# Mutating a minibinder against a VapC family toxin

The target is a type II toxin-antitoxin system VapC family toxin from Pseudomonadaceae.

Target sequence: MILLDTHILIWAATDDPRLTPKARQMIESALDNGQPVHFSAISLAEVAIKASLAKKSLGVEPDDLRRASLEGGLRELPFVGAHAVALRALPLHEDHKDPHDRMLVAQAQVEGLQLVTADAKLERYGSAVLYLKSR

Starting binder: QSSSDRLFDAAVLLAIRSHERLLRRGNHSPERREEILRTLRRLYRRYRRRRRRRRGGGDDDDDEEEEEQ

All structures and binding outcomes here are computed from models of the complex, not measured.

## Step 1: serine 2 to lysine, arginine 6 to tryptophan

What effect are these mutations expected to have on binding? They are expected to weaken it greatly. In the starting baseline, binder Arg6 hydrogen-bonds to the backbone of target Glu71 and rests on Gly72, while binder Ser2 only grazes target Asp32. The variant cannot be placed reliably. Losing arginine's long, flexible donor may be responsible, but neither mutation is tested alone.

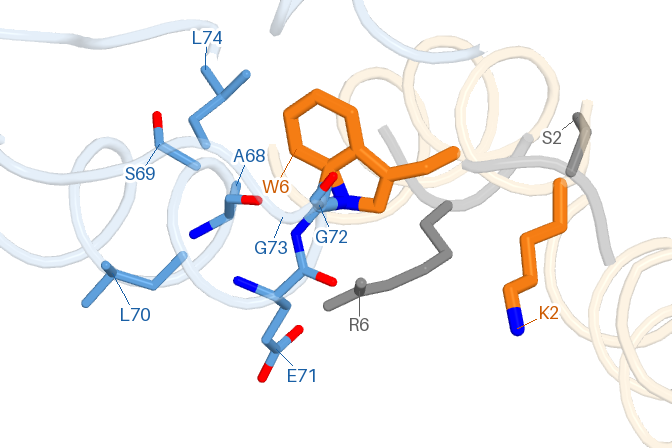
Arginine 6 to tryptophan and serine 2 to lysine near target Glu71 and Gly72, with old side chains gray, new ones orange and target residues blue. Dashes in these pictures mark polar contacts in a single prediction; a bond that most other predictions lack is treated as absent in the text.

## Step 2: serine 4 to arginine

Is this mutation positive, negative or null for predicted affinity? Strongly negative, most likely. Binder Ser4 sits against target Glu28 and Leu31 and hydrogen-bonds to Asp32 through both backbone and side chain. Arginine yields no dependable pose despite the nearby acids, suggesting that close fit matters more here than complementary charge.

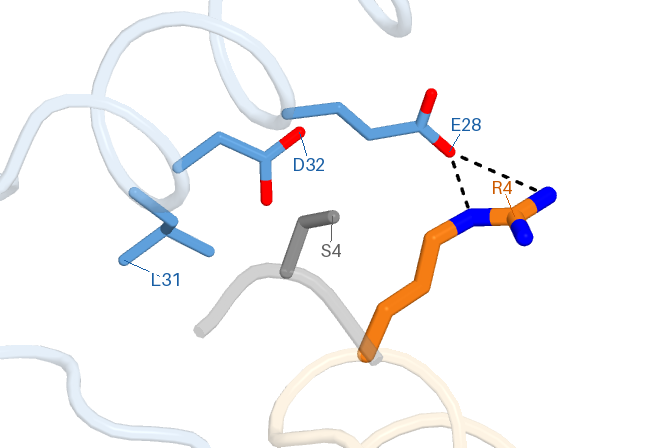
Serine 4 to arginine beside target Glu28, Leu31 and Asp32.

## Step 3: serine 4 to threonine, alanine 10 to asparagine

Does this pair make the binder less effective in the model? Yes, far less. Threonine keeps the hydroxyl that Ser4 offers target Asp32 but adds a methyl group. Asparagine enlarges binder Ala10, which skims target Ala68, Glu71 and Gly72. No convincing complex emerges, and crowding at either position could explain why.

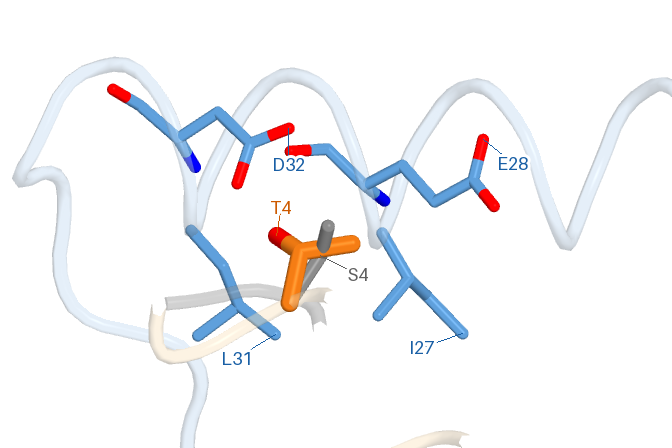
Serine 4 to threonine, overlaid on the earlier pose, near target Glu28, Leu31 and Asp32.

## Step 4: arginine 21 to leucine, glutamate 64 to phenylalanine

How does predicted binding respond? It is essentially unchanged, so the baseline stays. Binder Arg21 forms a salt bridge with target Asp64, whereas leucine only brushes Glu61 and Asp64. Binder position 64, in a loop, makes no lasting contact either way. Added packing by binder Leu14 and Ala15 may offset the lost bridge.

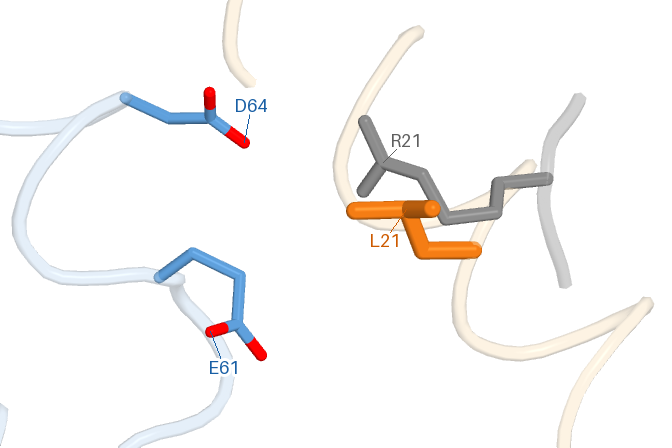
Arginine 21 to leucine near target Glu61 and Asp64.

## Step 5: arginine 42 to leucine, glutamate 64 to lysine

In short, what should these mutations do to binding? They are expected to have no real effect. Binder Arg42, on the second helix, hardly reaches target Asp15, and leucine loses even that. Binder position 64 stays off the interface, which probably explains why reversing its charge is tolerated.

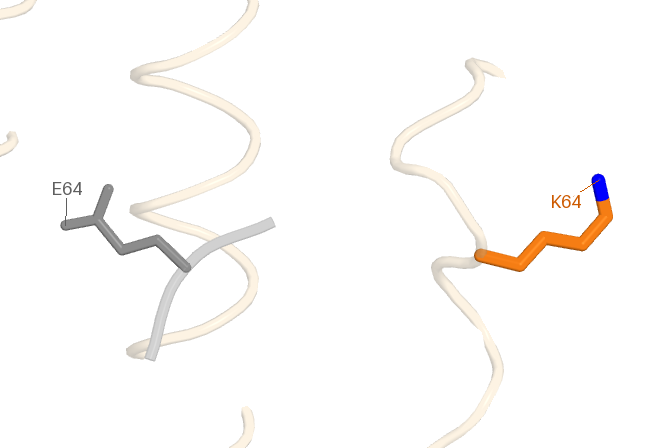
Glutamate 64 to lysine, with the old binder overlaid on the new pose and no target residue near enough to draw.

## Step 6: serine 2 to proline, arginine 46 to tyrosine

How does this pair rate for predicted affinity? Very negative, most likely. Binder Arg46 reaches from the second helix to form a salt bridge with target Asp15, which neutral tyrosine cannot do. Proline stiffens the peripheral position 2. The binding mode becomes uncertain, plausibly through the lost charge, though proline may contribute.

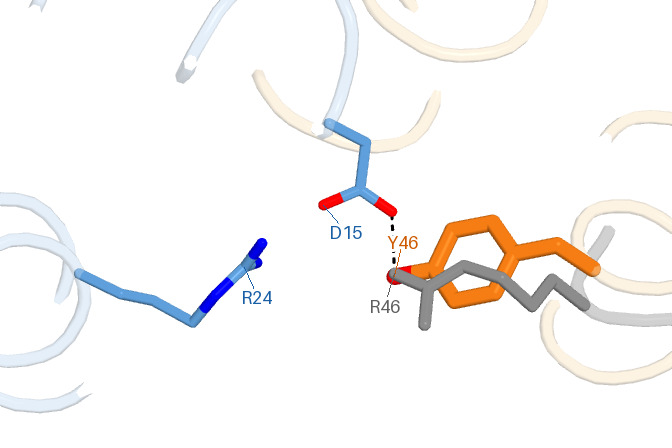
Arginine 46 to tyrosine near target Asp15 and Arg24.

## Step 7: phenylalanine 8 to proline, alanine 15 to isoleucine

Is the binder predicted to be less effective with these mutations? Yes, much less. Binder Phe8 lies against target Leu19, Arg24 and Glu28, and binder Ala15 lightly touches target Thr14 and Asp15. The variant finds no reliable position. Proline may disrupt the first helix, or isoleucine may need more room than alanine leaves.

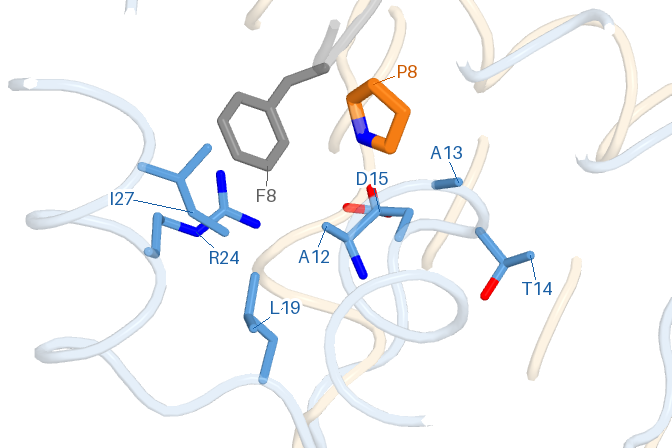
Phenylalanine 8 to proline, overlaid on the earlier pose, near target Asp15, Leu19 and Arg24.

## Step 8: arginine 6 to glutamate, arginine 42 to serine

What is the modelled binding outcome? Binding is severely impaired. Glutamate cannot donate Arg6's hydrogen bond to the target Glu71 backbone, and it brings negative charge near that acidic residue. No trustworthy pose remains. Since the marginal binder Arg42 tolerates leucine in step 5, position 6 is the likelier cause.

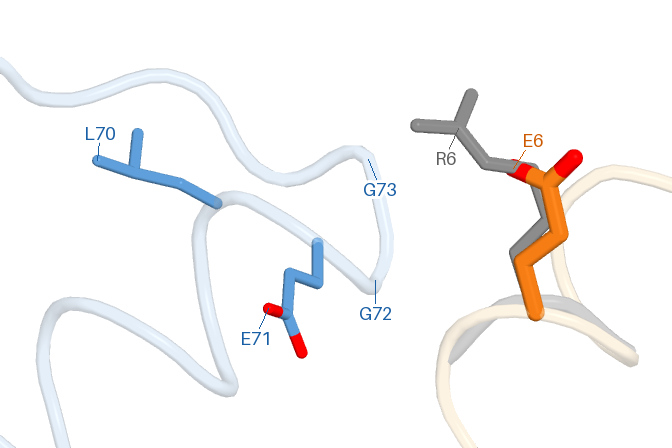
Arginine 6 to glutamate near target Glu71 and Gly72.

## Step 9: leucine 7 to phenylalanine

What is this mutation's expected effect? It is expected to enhance binding, and the variant becomes the baseline. Binder Leu7 nestles against target Leu31, Gly72 and Leu74. Phenylalanine keeps those partners and also reaches Ala12 and Ala13, apparently filling this hydrophobic patch better. Binder Phe8 and Leu14 also gain packing, while Arg6 loses its contacts.

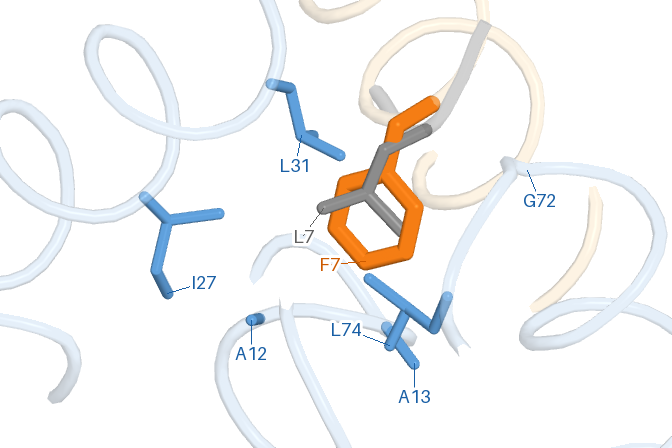
Leucine 7 to phenylalanine among target Ala12, Ala13, Leu31, Gly72 and Leu74.

## Step 10: serine 4 to arginine, with Phe7 present

Is predicted affinity now raised, lowered or unaffected? Sharply lowered, most likely. Binder Ser4 still hydrogen-bonds to target Asp32 in this baseline, and arginine again leaves the placement unresolved. Better packing at position 7 does not appear to compensate.

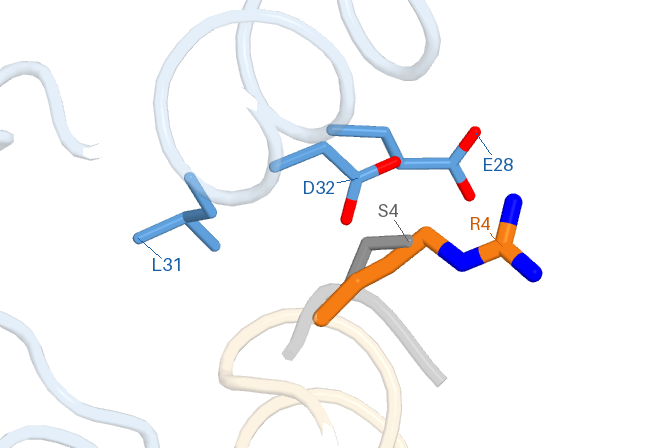
Serine 4 to arginine near target Glu28, Leu31 and Asp32.

## Step 11: phenylalanine 8 to leucine, serine 18 to valine

Do these mutations make the modelled binder less effective? No, more effective, and both join the baseline. Binder Phe8 covers target Ala12, Leu19, Arg24, Ile27 and Glu28, while leucine merely grazes Asp15. Binder Ser18 only skims target Gly59 and Val60, but valine packs against Val60, a good nonpolar match. Binder Arg6 also regains its hydrogen bond. These gains may outweigh the ring's lost contacts, though neither mutation can be credited separately.

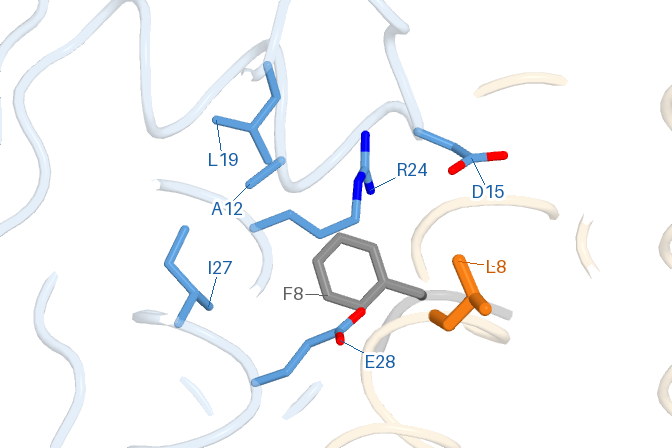
Phenylalanine 8 to leucine near target Asp15, Leu19, Arg24 and Glu28.

## Step 12: arginine 17 to glutamine

How would you characterise predicted binding? It is about the same, so Arg17 stays. This binder residue forms a salt bridge with target Asp64 but also lies near the like-charged target Arg67. Glutamine scarcely meets Asp64, so attraction and repulsion may be lost together.

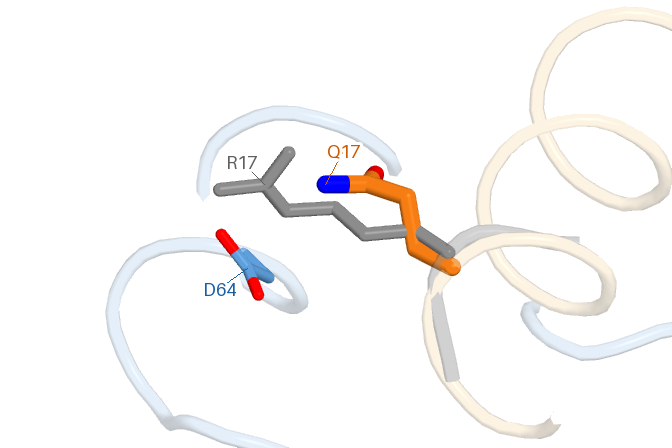
Arginine 17 to glutamine beside target Asp64.

## Step 13: arginine 25 to glutamate, tyrosine 44 to glutamine

Briefly, what change in binding is expected? Little or none. Neither binder position holds a steady target contact before or after. Elsewhere, binder Ala11 loses its contact with target Asp15, and binder Arg17 its bridge to target Asp64, which again looks dispensable.

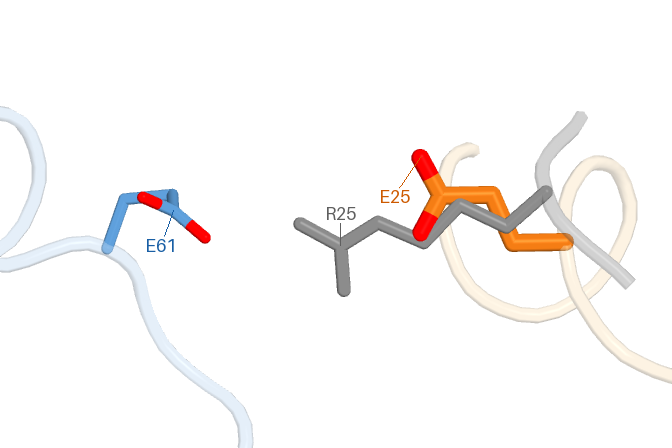
Arginine 25 to glutamate near target Glu61.

## Step 14: serine 3 to phenylalanine, phenylalanine 7 to leucine

Is this pair positive, negative or null for modelled affinity? Heavily negative, most likely. Binder Phe3 keeps serine's contact with target Leu31 and its backbone hydrogen bond to Asp32. Binder Leu7 retains target Leu31, Gly72 and Leu74 but loses Ala12. That agrees with step 9, although the contacts alone hardly explain so large a drop, and Phe3 may share the blame.

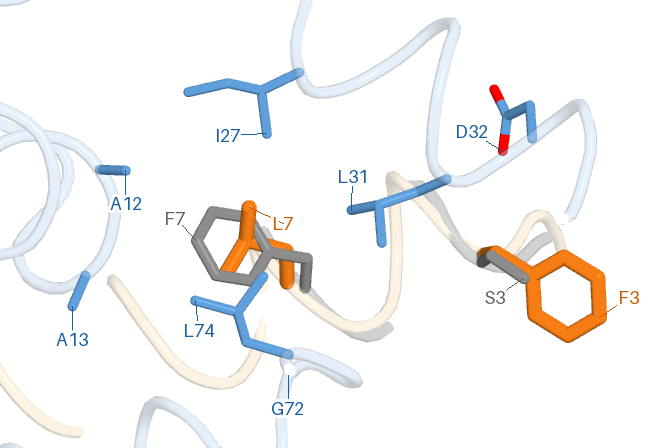
Serine 3 to phenylalanine and phenylalanine 7 to leucine near target Ala12, Leu31, Asp32 and Leu74.

## Step 15: alanine 11 to glutamate

Does this mutation reduce the binder's predicted effectiveness? Yes, drastically. Binder Ala11 fits against target Ala13 and Asp15. With glutamate, the model settles on no credible pose, probably because a longer, acidic side chain is forced into a tight space beside another acid.

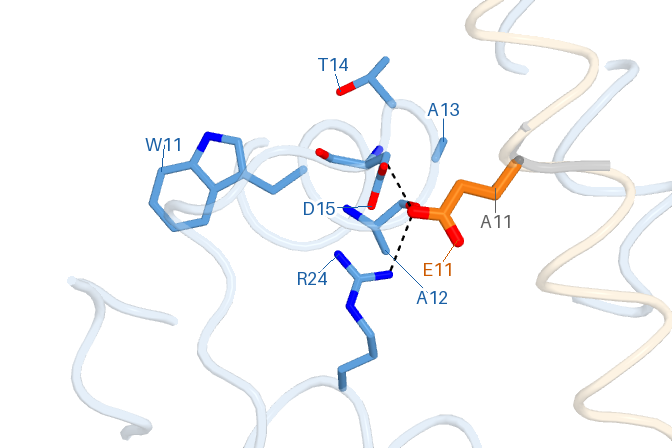
Alanine 11 to glutamate near target Ala13, Thr14 and Asp15.

## Step 16: serine 3 to tryptophan, leucine 14 to lysine

What becomes of computed binding? It is greatly impaired. Binder Leu14 packs broadly across target Ala13, Thr14, Val60, Asp64, Leu65 and Ala68. Lysine puts a charge on this largely nonpolar surface, while tryptophan adds bulk to binder position 3 beside target Leu31. Either could explain why no well-defined complex forms.

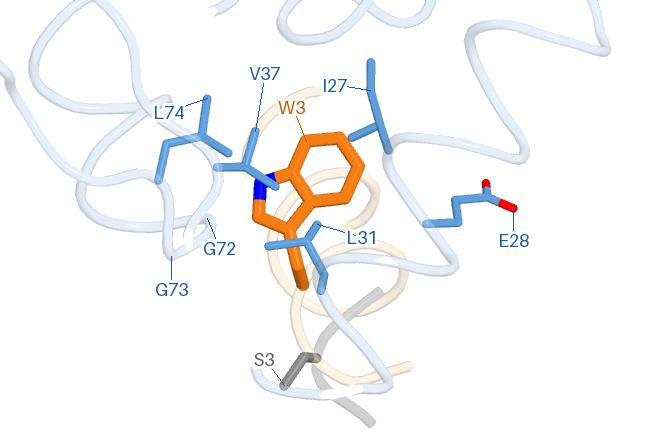
Serine 3 to tryptophan, overlaid on the earlier pose, near target Glu28, Leu31 and Leu74.

## Step 17: serine 3 to proline, arginine 46 to lysine

What are these mutations expected to do? They are expected to strengthen binding, and both enter the baseline. Binder Pro3 gives up serine's backbone hydrogen bond but packs against target Leu31 and Asp32, and proline often suits the start of a helix. Binder Lys46 preserves the salt bridge to target Asp15, on which binder Leu8 now packs. Each mutation's share is unknown.

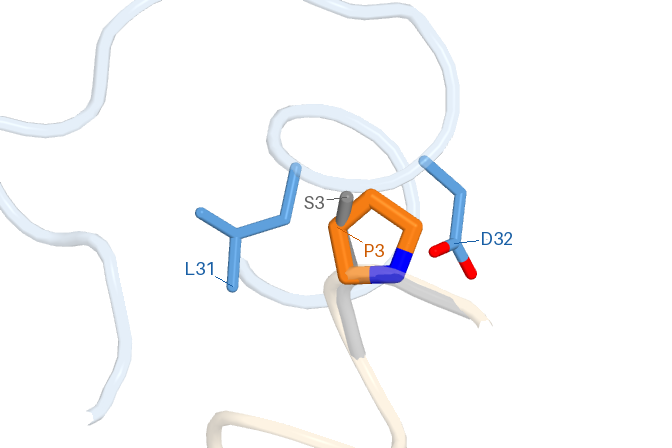
Serine 3 to proline beside target Leu31 and Asp32.

## Step 18: phenylalanine 7 to glutamine, arginine 21 to tyrosine

Where does this pair fall for predicted affinity? Far on the negative side, most likely. Polar glutamine replaces the binder ring lying against target Ala12, Leu31, Gly72 and Leu74. Tyrosine removes the charge that binder Arg21 pairs with target Asp64. The pose becomes unreliable. Position 7 is the stronger suspect, since step 4 tolerates losing that bridge.

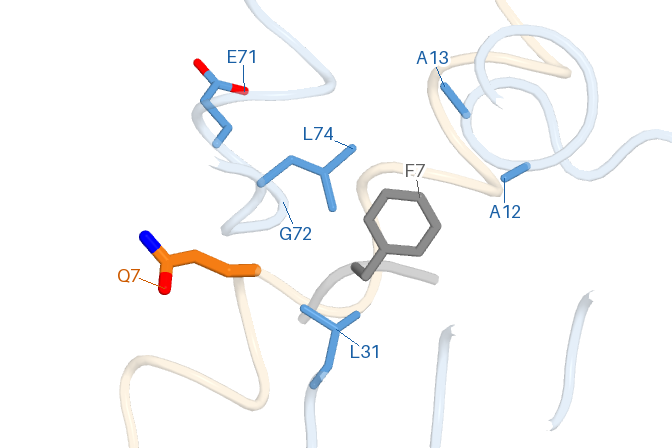
Phenylalanine 7 to glutamine, overlaid on the earlier pose, near target Ala12, Leu31 and Leu74.

## Step 19: alanine 11 to valine, arginine 21 to phenylalanine

Do these mutations leave the binder less effective in the prediction? Yes, far less. Binder Val11 keeps target Ala13 but loses Asp15, and binder Phe21 loses arginine's hold on target Glu61 and Asp64. Binder Leu8 and Arg17 shed packing too. Branched valine may push the helix away, but the ring's role cannot be excluded.

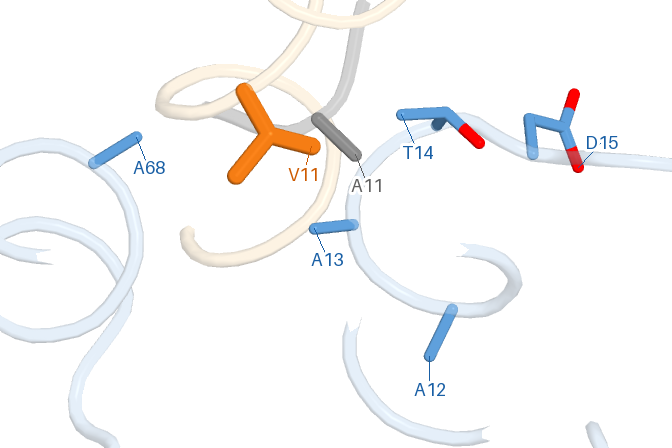
Alanine 11 to valine near target Ala13, Thr14 and Asp15.

## The resulting design

The best design comes from step 17 and carries Pro3, Phe7, Leu8, Val18 and Lys46. It is predicted to bind far better than the start, with a confidently modelled interface.

Final binder: QSPSDRFLDAAVLLAIRVHERLLRRGNHSPERREEILRTLRRLYRKYRRRRRRRRGGGDDDDDEEEEEQ

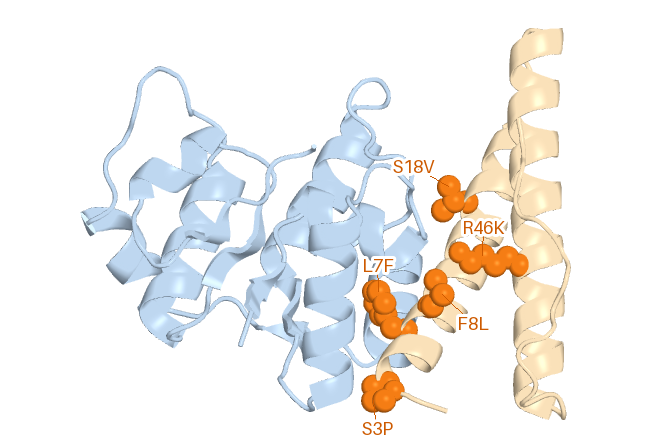
The final complex, with the target pale blue, the binder pale orange and side chains that differ from the start as orange spheres.

## What this target wants

The predictions favor a first helix with a nonpolar face: binder Phe7 against target Ala12, Leu31, Gly72 and Leu74, and binder Leu14 and Val18 around target Val60. They favor small binder residues at the close approaches, Ser4 by target Asp32 and Ala11 by target Ala13 and Asp15. Binder Pro3 and Leu8 fit, though each arrives with a partner mutation.

Around this core, they favor a hydrogen-bond donor at binder position 6 for the target Glu71 backbone, and a positive charge at position 46 for target Asp15. Either bridge to target Asp64 appears expendable by itself.

The clearest things to avoid are arginine at binder position 4 and glutamate at 11. Paired mutations also caution against polar residues at 7 or 14, aromatic rings at 3 or 21, and proline at 8.